The target is a glutaminase from Microbacteriaceae.

Target sequence: MRLDELVADAAARLDAAGVPDEALAELRPERRLGPLTRPAKFVPVGRAWRLGDLLVTRDGELLATGSVVRAVVPKDFSANKSPAEEHRRNLQRAAARGPFATGESVNYDFRPALGHTVVEHDGTVTLRLAYAEVALEAYLADRVRFAIAPGPD

Starting minibinder sequence: MIRKFELEIDLEYLKNNRSERERKELRRFLRRYEESGKITLSYEDGNLVIIMKMEAPELKAFLLKLFTHLGMEEYFEDLLEDEEEEEEEEEE

Predicted complex (target, then binder):
């Protein structure tokens, strides 16, 4: 089965079932103008359903997941913070400045899946996971079914 | 269509580079917009934080006036170009 057909079918099923999607965004960095600063902000570029290690858009695009940040304002603490923790908090602030709902998951640094974690060879489409390779068709079918009928709240 | 825009101004700059008269005029200008609900002012970490919510033409006029009050007219066109470019990318 062709890649574009697999992705379009997954998107159609998720859409028909009313499964919630998530934000896709890009970071607009801060800009300094002498004594003025325009702070960093995540800018929306689309929506996608997150299916494990993949993102599926309504337009039938297949992306590999990148990073996720929640659109919340972090609490200010007086304790020393590592550079990594400060960076994470700054990304949270940038997401909170965007037009996202409070607490919403914002996906960024995603990339096209084809030619990266997804390969098409002799009519077979496989997804390369960290410790396994699986048929993309089976992976999507399982993830879509789980998304439509999730476990207990 | 209401746009949201945020800037931070270094308070030390205002103290060291603007006269008392210029600071008073800036304060009066900002207060007018705050009273109308079009901006929100707060003070964080030695910065004046300005959150703006207004229609795009009014935002442009406000920013020009703000940069003029700050003595920073030379930076206005650069910022305006960035915001117009971003607005085009955000339109549906």
């Amino acid at each position: 089965m062709r890649l574009d057909e697999l992705v379009a079918d997954a998107a159609a099923r998720l859409d028909a079932a009313g499964v919630p999607d998530e934000a896709l965004a890009e970071l607009r960095p801060e800009r300094r103008l002498g004594p003025l600063t325009r702070p960093a902000k995540f800018v929306p570029v689309g929506r996608a359903w997150r299916l494990g290690d993949l993102l599926v858009t309504r337009d039938g695009e297949l992306l590999a997941t990148g990073s996720v940040v929640r659109a919340v304002v972090p609490k200010d603490f007086s304790a020393n913070k590592s550079p990594a923790e400060e960076h994470r908090r700054n990304l949270q602030r940038a997401a909170a400045r965007g037009p996202f709902a409070t607490g919403e998951s914002v996906n960024y640094d995603f990339r096209p899946a084809l030619g990266h974690t997804v390969v098409e060879h002799d009519g077979t489409v496989t997804l390369r996971l960290a410790y396994a390779e699986v048929a993309l068709e089976a992976y999507l079918a399982d993830r879509v079914r789980f998304a439509i009928a999730p476990g207990p709240d | 269509m209401i746009r949201k825009f945020e800037l931070e101004i270094d308070l030390e700059y205002l103290k060291n580079n603007r006269s008392e008269r210029e600071r008073k005029e800036l304060r009066r200008f900002l207060r007018r917009y705050e009273e109308s609900g079009k901006i929100t002012l707060s003070y964080e970490d030695g910065n004046l934080v300005i959150i703006m919510k207004m229609e795009a033409p009014e935002l442009k006029a406000f920013l020009l006036k703000l940069f003029t009050h700050l003595g920073m007219e030379e930076y206005f066109e650069d910022l305006l170009e960035d915001e117009e470019e971003e607005e085009e990318e955000e339109e549906e």

All structures and binding outcomes described here are computed predictions, with no experimental measurement behind them.

## Design 1: position 72

Changing M to D at position 72 is expected to reduce affinity relative to the template, the best design so far, which at this point is the starting sequence. The binder's M72 lies in a loop against target P35 and L36, whereas the aspartate variant has no reliably modelled binding mode. A charge is probably poorly suited to this nonpolar patch.

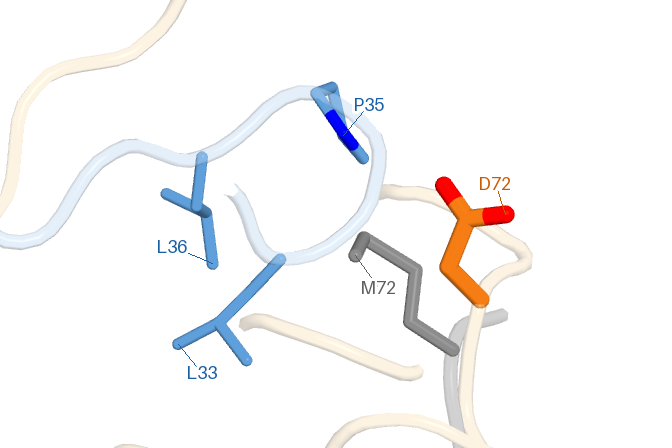
M to D at binder position 72, with the old side chain gray, the new one orange and target L33, P35 and L36 blue. Each close-up shows one of several predicted models, with close polar atoms joined by dashes; some don't hold up in repeat predictions, and the text doesn't count them.

## Design 2: positions 8, 70 and 82

With E to A at position 8, L to Y at position 70 and D to I at position 82, predicted affinity falls sharply. In the template, E8 forms a backbone hydrogen bond with target T37, L70 grazes target L36, and D82 makes a salt bridge with target R31. The variant cannot be placed with confidence, so contacts do not identify the responsible edit.

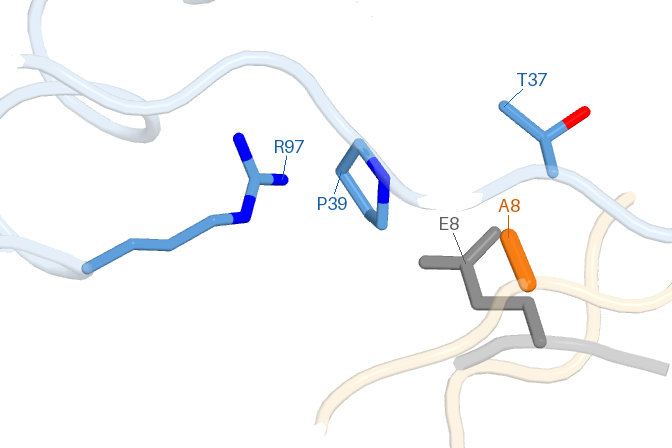
E to A at binder position 8, with target T37, P39 and R97.

## Design 3: positions 7, 8 and 13

Together, L to F at position 7, E to S at position 8 and Y to W at position 13 lower predicted affinity. On the binder's first strand, F7 reaches target L33, L36 and T37 in addition to R38, and S8 retains the backbone bond. In the first helix, W13 meets target P35 as tyrosine does. These contacts leave the decline unexplained: touching more of the target does not ensure an improvement.

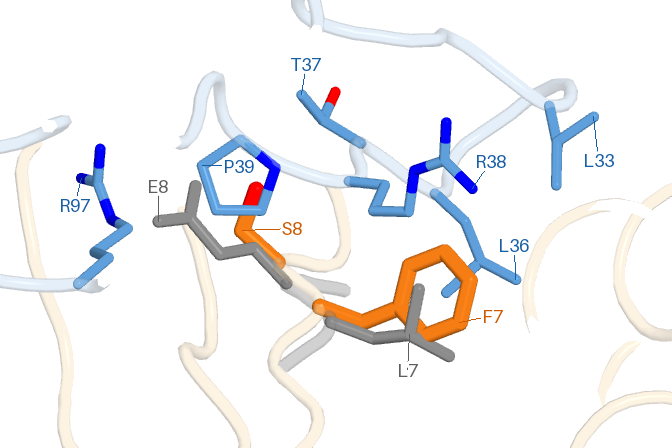
L to F at binder position 7 and E to S at position 8, with target L33, L36, T37 and R38.

## Design 4: positions 6, 8 and 79

The edits E to Y at position 6, E to P at position 8 and L to D at position 79 are expected to reduce affinity greatly. The original residues contact target P39 and R97, T37, and L33, respectively, and no dependable complex emerges after their replacement. Proline lacks an amide hydrogen and may disrupt strand pairing, while aspartate puts a charge beside a target leucine, but neither effect is isolated.

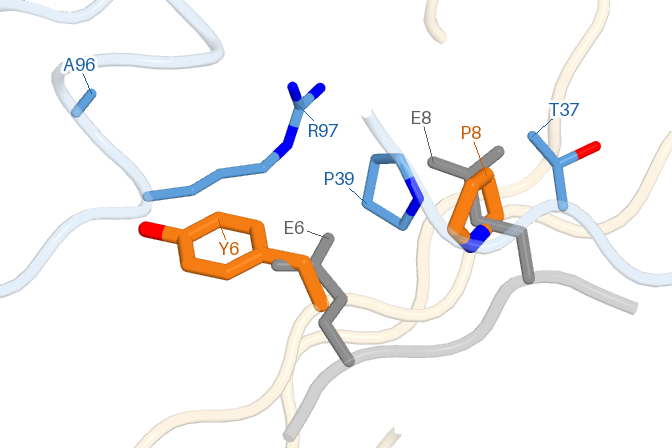
E to P at binder position 8 and E to Y at position 6, with target T37, P39 and R97.

## Design 5: position 6

Predicted affinity is essentially unchanged by E to W at position 6, and the template stands. The tryptophan, on the binder's first strand, still lies against target P39 and R97 but gives up the salt bridge to R97. Either that bridge contributes little or the broad ring compensates for it.

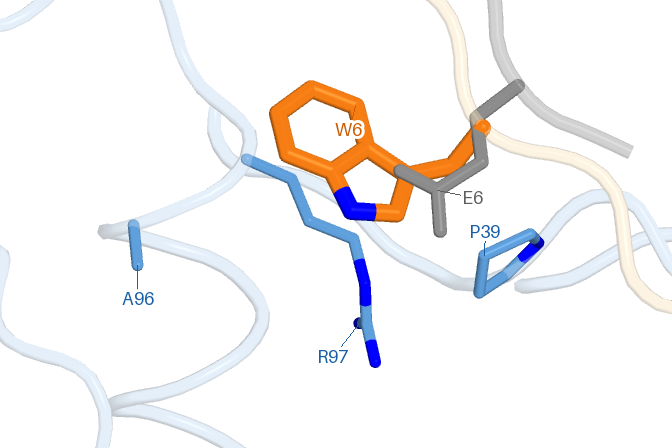
E to W at binder position 6, with target P39, A96 and R97.

## Design 6: position 83

Changing E to L at position 83 leaves predicted affinity about level, and the edit is not retained. In the binder's fourth helix, E83 forms salt bridges with target R28 and R38, while leucine finds no lasting partner. These bridges appear dispensable, perhaps because the helix has many other acidic residues.

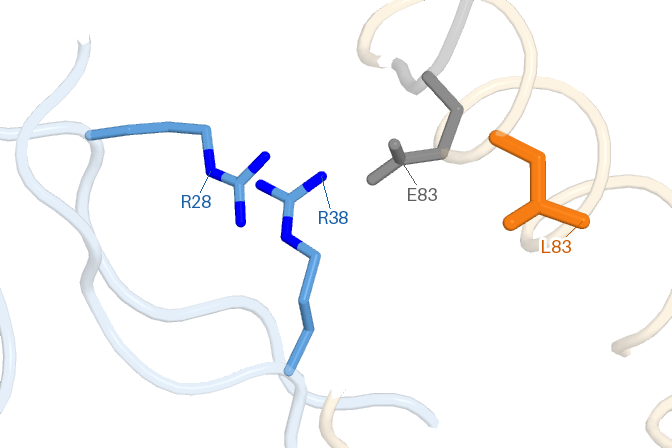
E to L at binder position 83, with target R28 and R38.

## Design 7: position 9

With I to T at position 9, predicted affinity falls. The binder's I9 extends from the first strand onto target L36, and the placement of the threonine variant is uncertain. Both side chains are β-branched, which suggests that the loss comes from threonine's smaller size and polar hydroxyl.

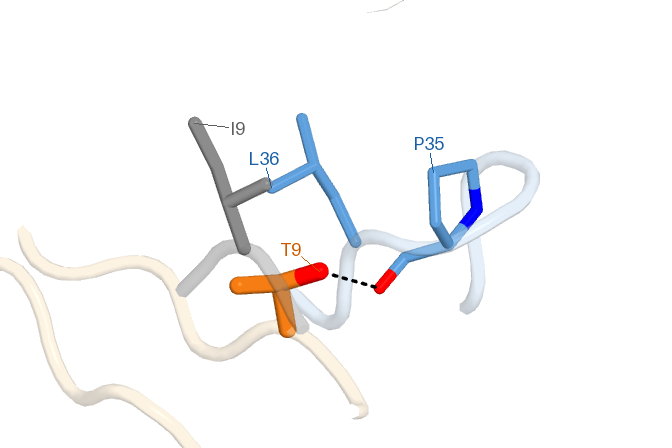
I to T at binder position 9, with target P35 and L36.

## Design 8: positions 4, 6 and 72

Combining K to A at position 4, E to L at position 6 and M to I at position 72 is expected to reduce affinity. The template's K4 brushes target K41, its E6 pairs with target R97, and its M72 covers target P35 and L36. The variant yields no trustworthy arrangement, leaving the cause unresolved.

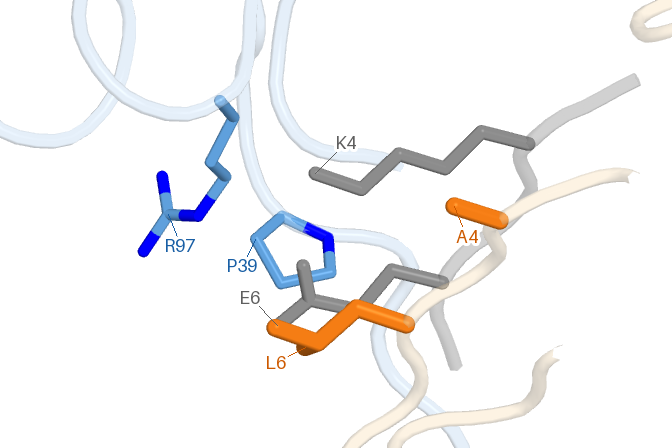
E to L at binder position 6 and K to A at position 4, with target P39 and R97.

## Design 9: position 8

Changing E to L at position 8 is expected to enhance affinity, and this design becomes the template. The binder's L8 preserves the backbone hydrogen bond to target T37 and adds contact with target P39. Because the edit stands alone, the gain belongs to this position, probably through burial of nonpolar surface against the proline ring.

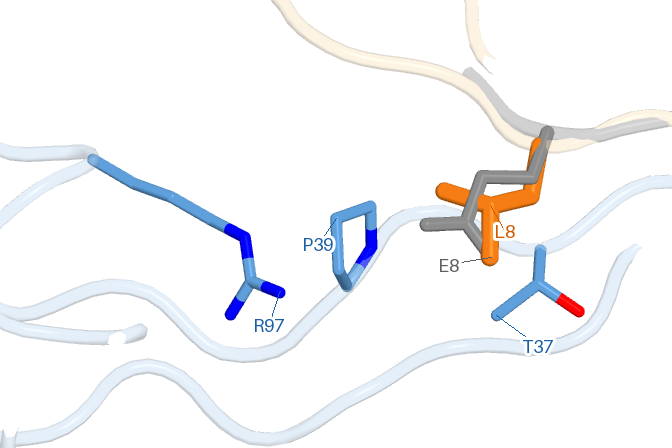
E to L at binder position 8, with target T37, P39 and R97.

## Design 10: positions 6 and 82

After E to Q at position 6 and D to K at position 82, predicted affinity falls. The binder's Q6 keeps target P39 but loses the salt bridge to R97. Its K82 rests against target R31, without the bridges that aspartate makes to R31 and R38 in this template. A positive charge among arginines is plausibly unfavorable, and new bridges from binder E83 and E86 to target R28 and R38 apparently do not compensate.

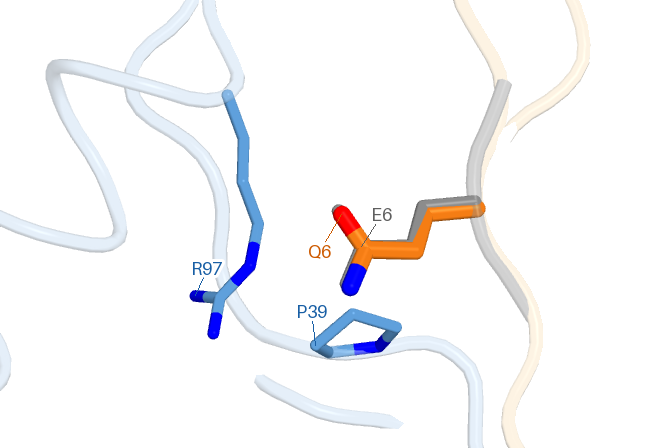
E to Q at binder position 6, with target P39 and R97.

## Design 11: positions 9 and 82

With I to L at position 9 and D to L at position 82, predicted affinity rises, and both edits enter the template. The binder's L9 contacts target P35 as well as L36. Its L82 exchanges salt bridges for packing against target R31, L33 and R38, plausibly using the nonpolar stems of the arginines. Elsewhere, binder L7, E44 and F67 gain contacts with target L36, R93 and L33, respectively, while binder K4 loses a hydrogen bond to target A96. Broader hydrophobic contact is a likely explanation, although neither edit can be credited alone.

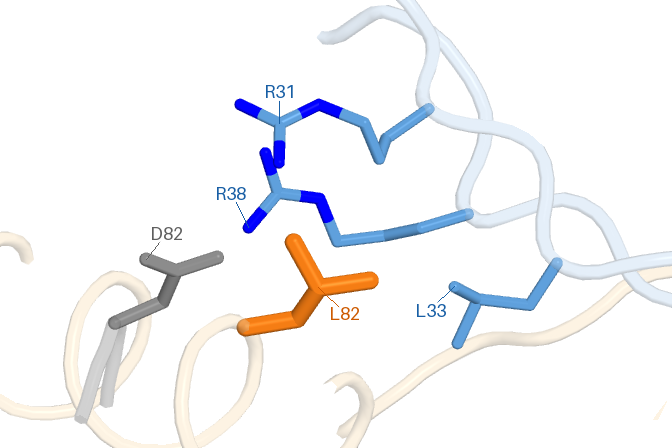
D to L at binder position 82, with target R31, L33 and R38.

## Design 12: positions 6, 13 and 86

The edits E to R at position 6, Y to R at position 13 and E to L at position 86 are expected to reduce affinity. Binder R6 brings a like charge close to target R97 in place of a salt bridge, and binder L86 forfeits bridges to target R28 and K41. The binder's E44 also disengages from target R93. These electrostatic costs may outweigh a new hydrogen bond from binder R13 to the backbone of target G34.

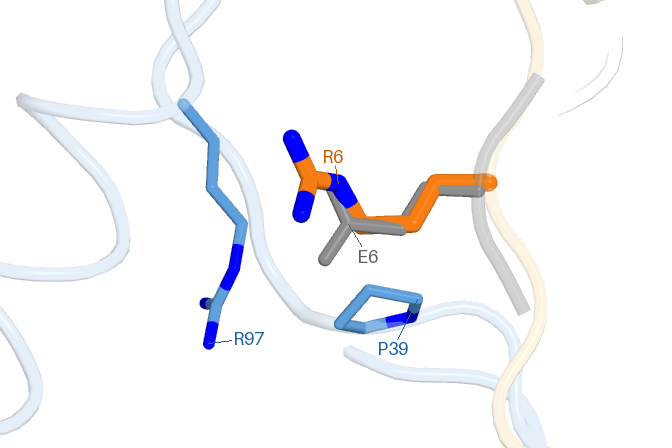
E to R at binder position 6, with target P39 and R97.

## Design 13: position 86

An edit of E to D at position 86 makes little difference to predicted affinity, so the template keeps glutamate. The shorter side chain in the fourth helix maintains its salt bridge with target R28 and trades target K41 for R38. This basic patch seems to accommodate either acid.

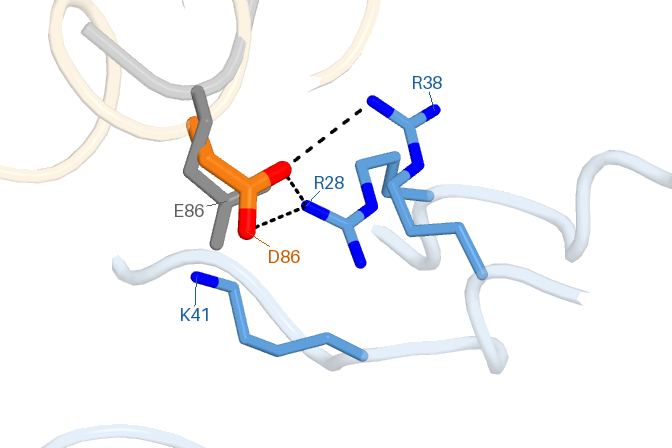
E to D at binder position 86, with target R28, R38 and K41.

## Design 14: positions 9, 82 and 86

Combining L to G at position 9, L to H at position 82 and E to N at position 86 produces a large fall in predicted affinity. The binder shifts, and its G9 scarcely reaches target P35 and L36. Its H82 hydrogen-bonds to target R38 but leaves R31 and L33, while its neutral N86 loses the salt bridges. Lost packing, lost charge pairing and a more flexible strand could all contribute.

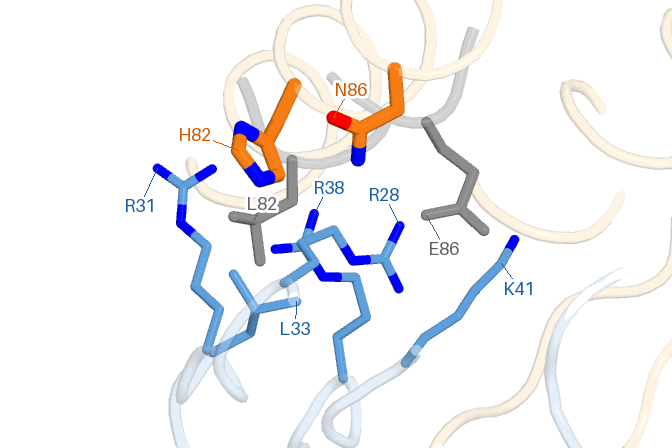
L to H at binder position 82 and E to N at position 86, with target R28, R31, L33, R38 and K41.

## Design 15: positions 8, 67 and 79

Together, L to I at position 8, F to W at position 67 and L to S at position 79 are expected to enhance affinity, and all are carried forward. Each position keeps its target partners: T37 and P39 for binder I8, L33 and L36 for W67 in the third helix, and marginally L33 for S79. Elsewhere, binder E44 gains a salt bridge to target R97, and binder L66 and Y75 reach target L36 and G34, while binder M72 leaves L36. Isoleucine's preference for strands or the larger ring may refine the fit, but their contributions cannot be separated.

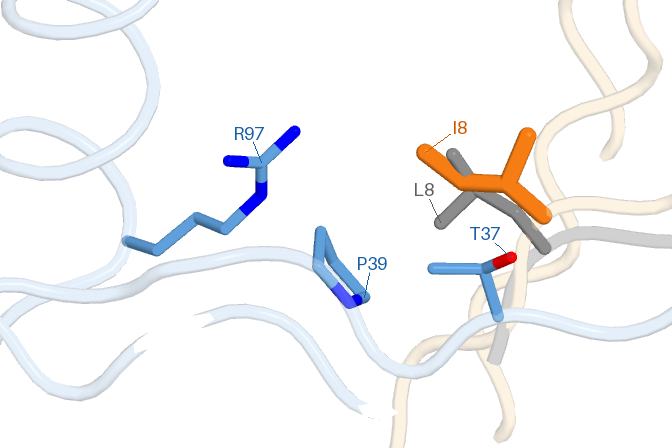
L to I at binder position 8, with target T37, P39 and R97.

## Design 16: position 9

With L to K at position 9, predicted affinity falls steeply. The template's L9 sits against target P35 and L36, whereas the lysine variant has no convincing bound arrangement. As with threonine, a polar group appears ill suited to this site.

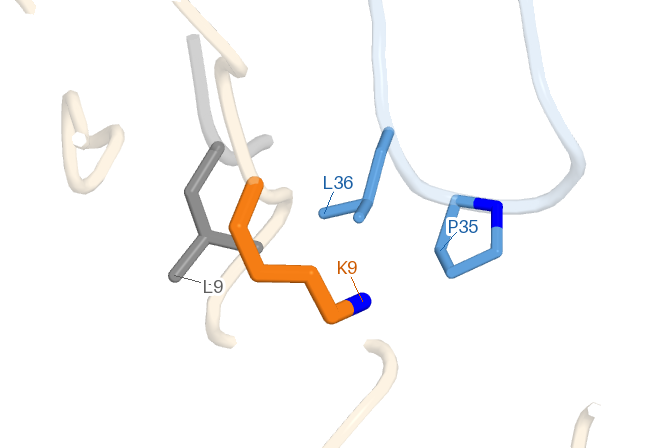
L to K at binder position 9, with target P35 and L36.

## What the target favors

Design 15 is the best overall, with predicted affinity far above that of the starting sequence. It carries E to I at position 8, I to L at position 9, F to W at position 67, L to S at position 79 and D to L at position 82.

Final sequence: MIRKFELILDLEYLKNNRSERERKELRRFLRRYEESGKITLSYEDGNLVIIMKMEAPELKAFLLKLWTHLGMEEYFEDSLELEEEEEEEEEE

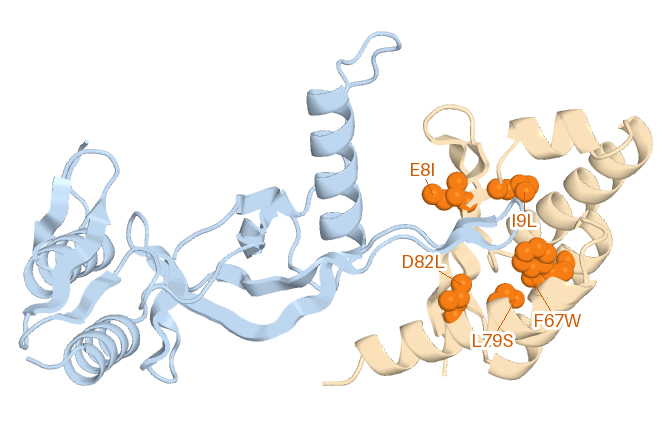
The final complex, with the target pale blue, the binder pale orange and side chains that differ from the start as orange spheres.

The predictions favor a binder that hydrogen-bonds to the backbone of target T37 and P35 through positions 8 and 10, and surrounds target L33, P35, L36 and P39 with nonpolar side chains. Leucine or isoleucine at binder positions 8 and 9 has the clearest support. Methionine suits position 72, while tryptophan at 67 and leucine at 82 are supported only alongside other edits.

Around this core, the models favor acidic binder residues facing basic target residues: positions 6 and 44 near R97 and R93, and position 86 near R28 and K41. Individual salt bridges can be expendable, as tryptophan at binder position 6 and leucine at 83 show. The predictions argue against polar or charged residues at position 9 and aspartate at 72. Less directly, from combined edits, they also disfavor glycine at 9, proline at 8 and positive charge at 6 or 82.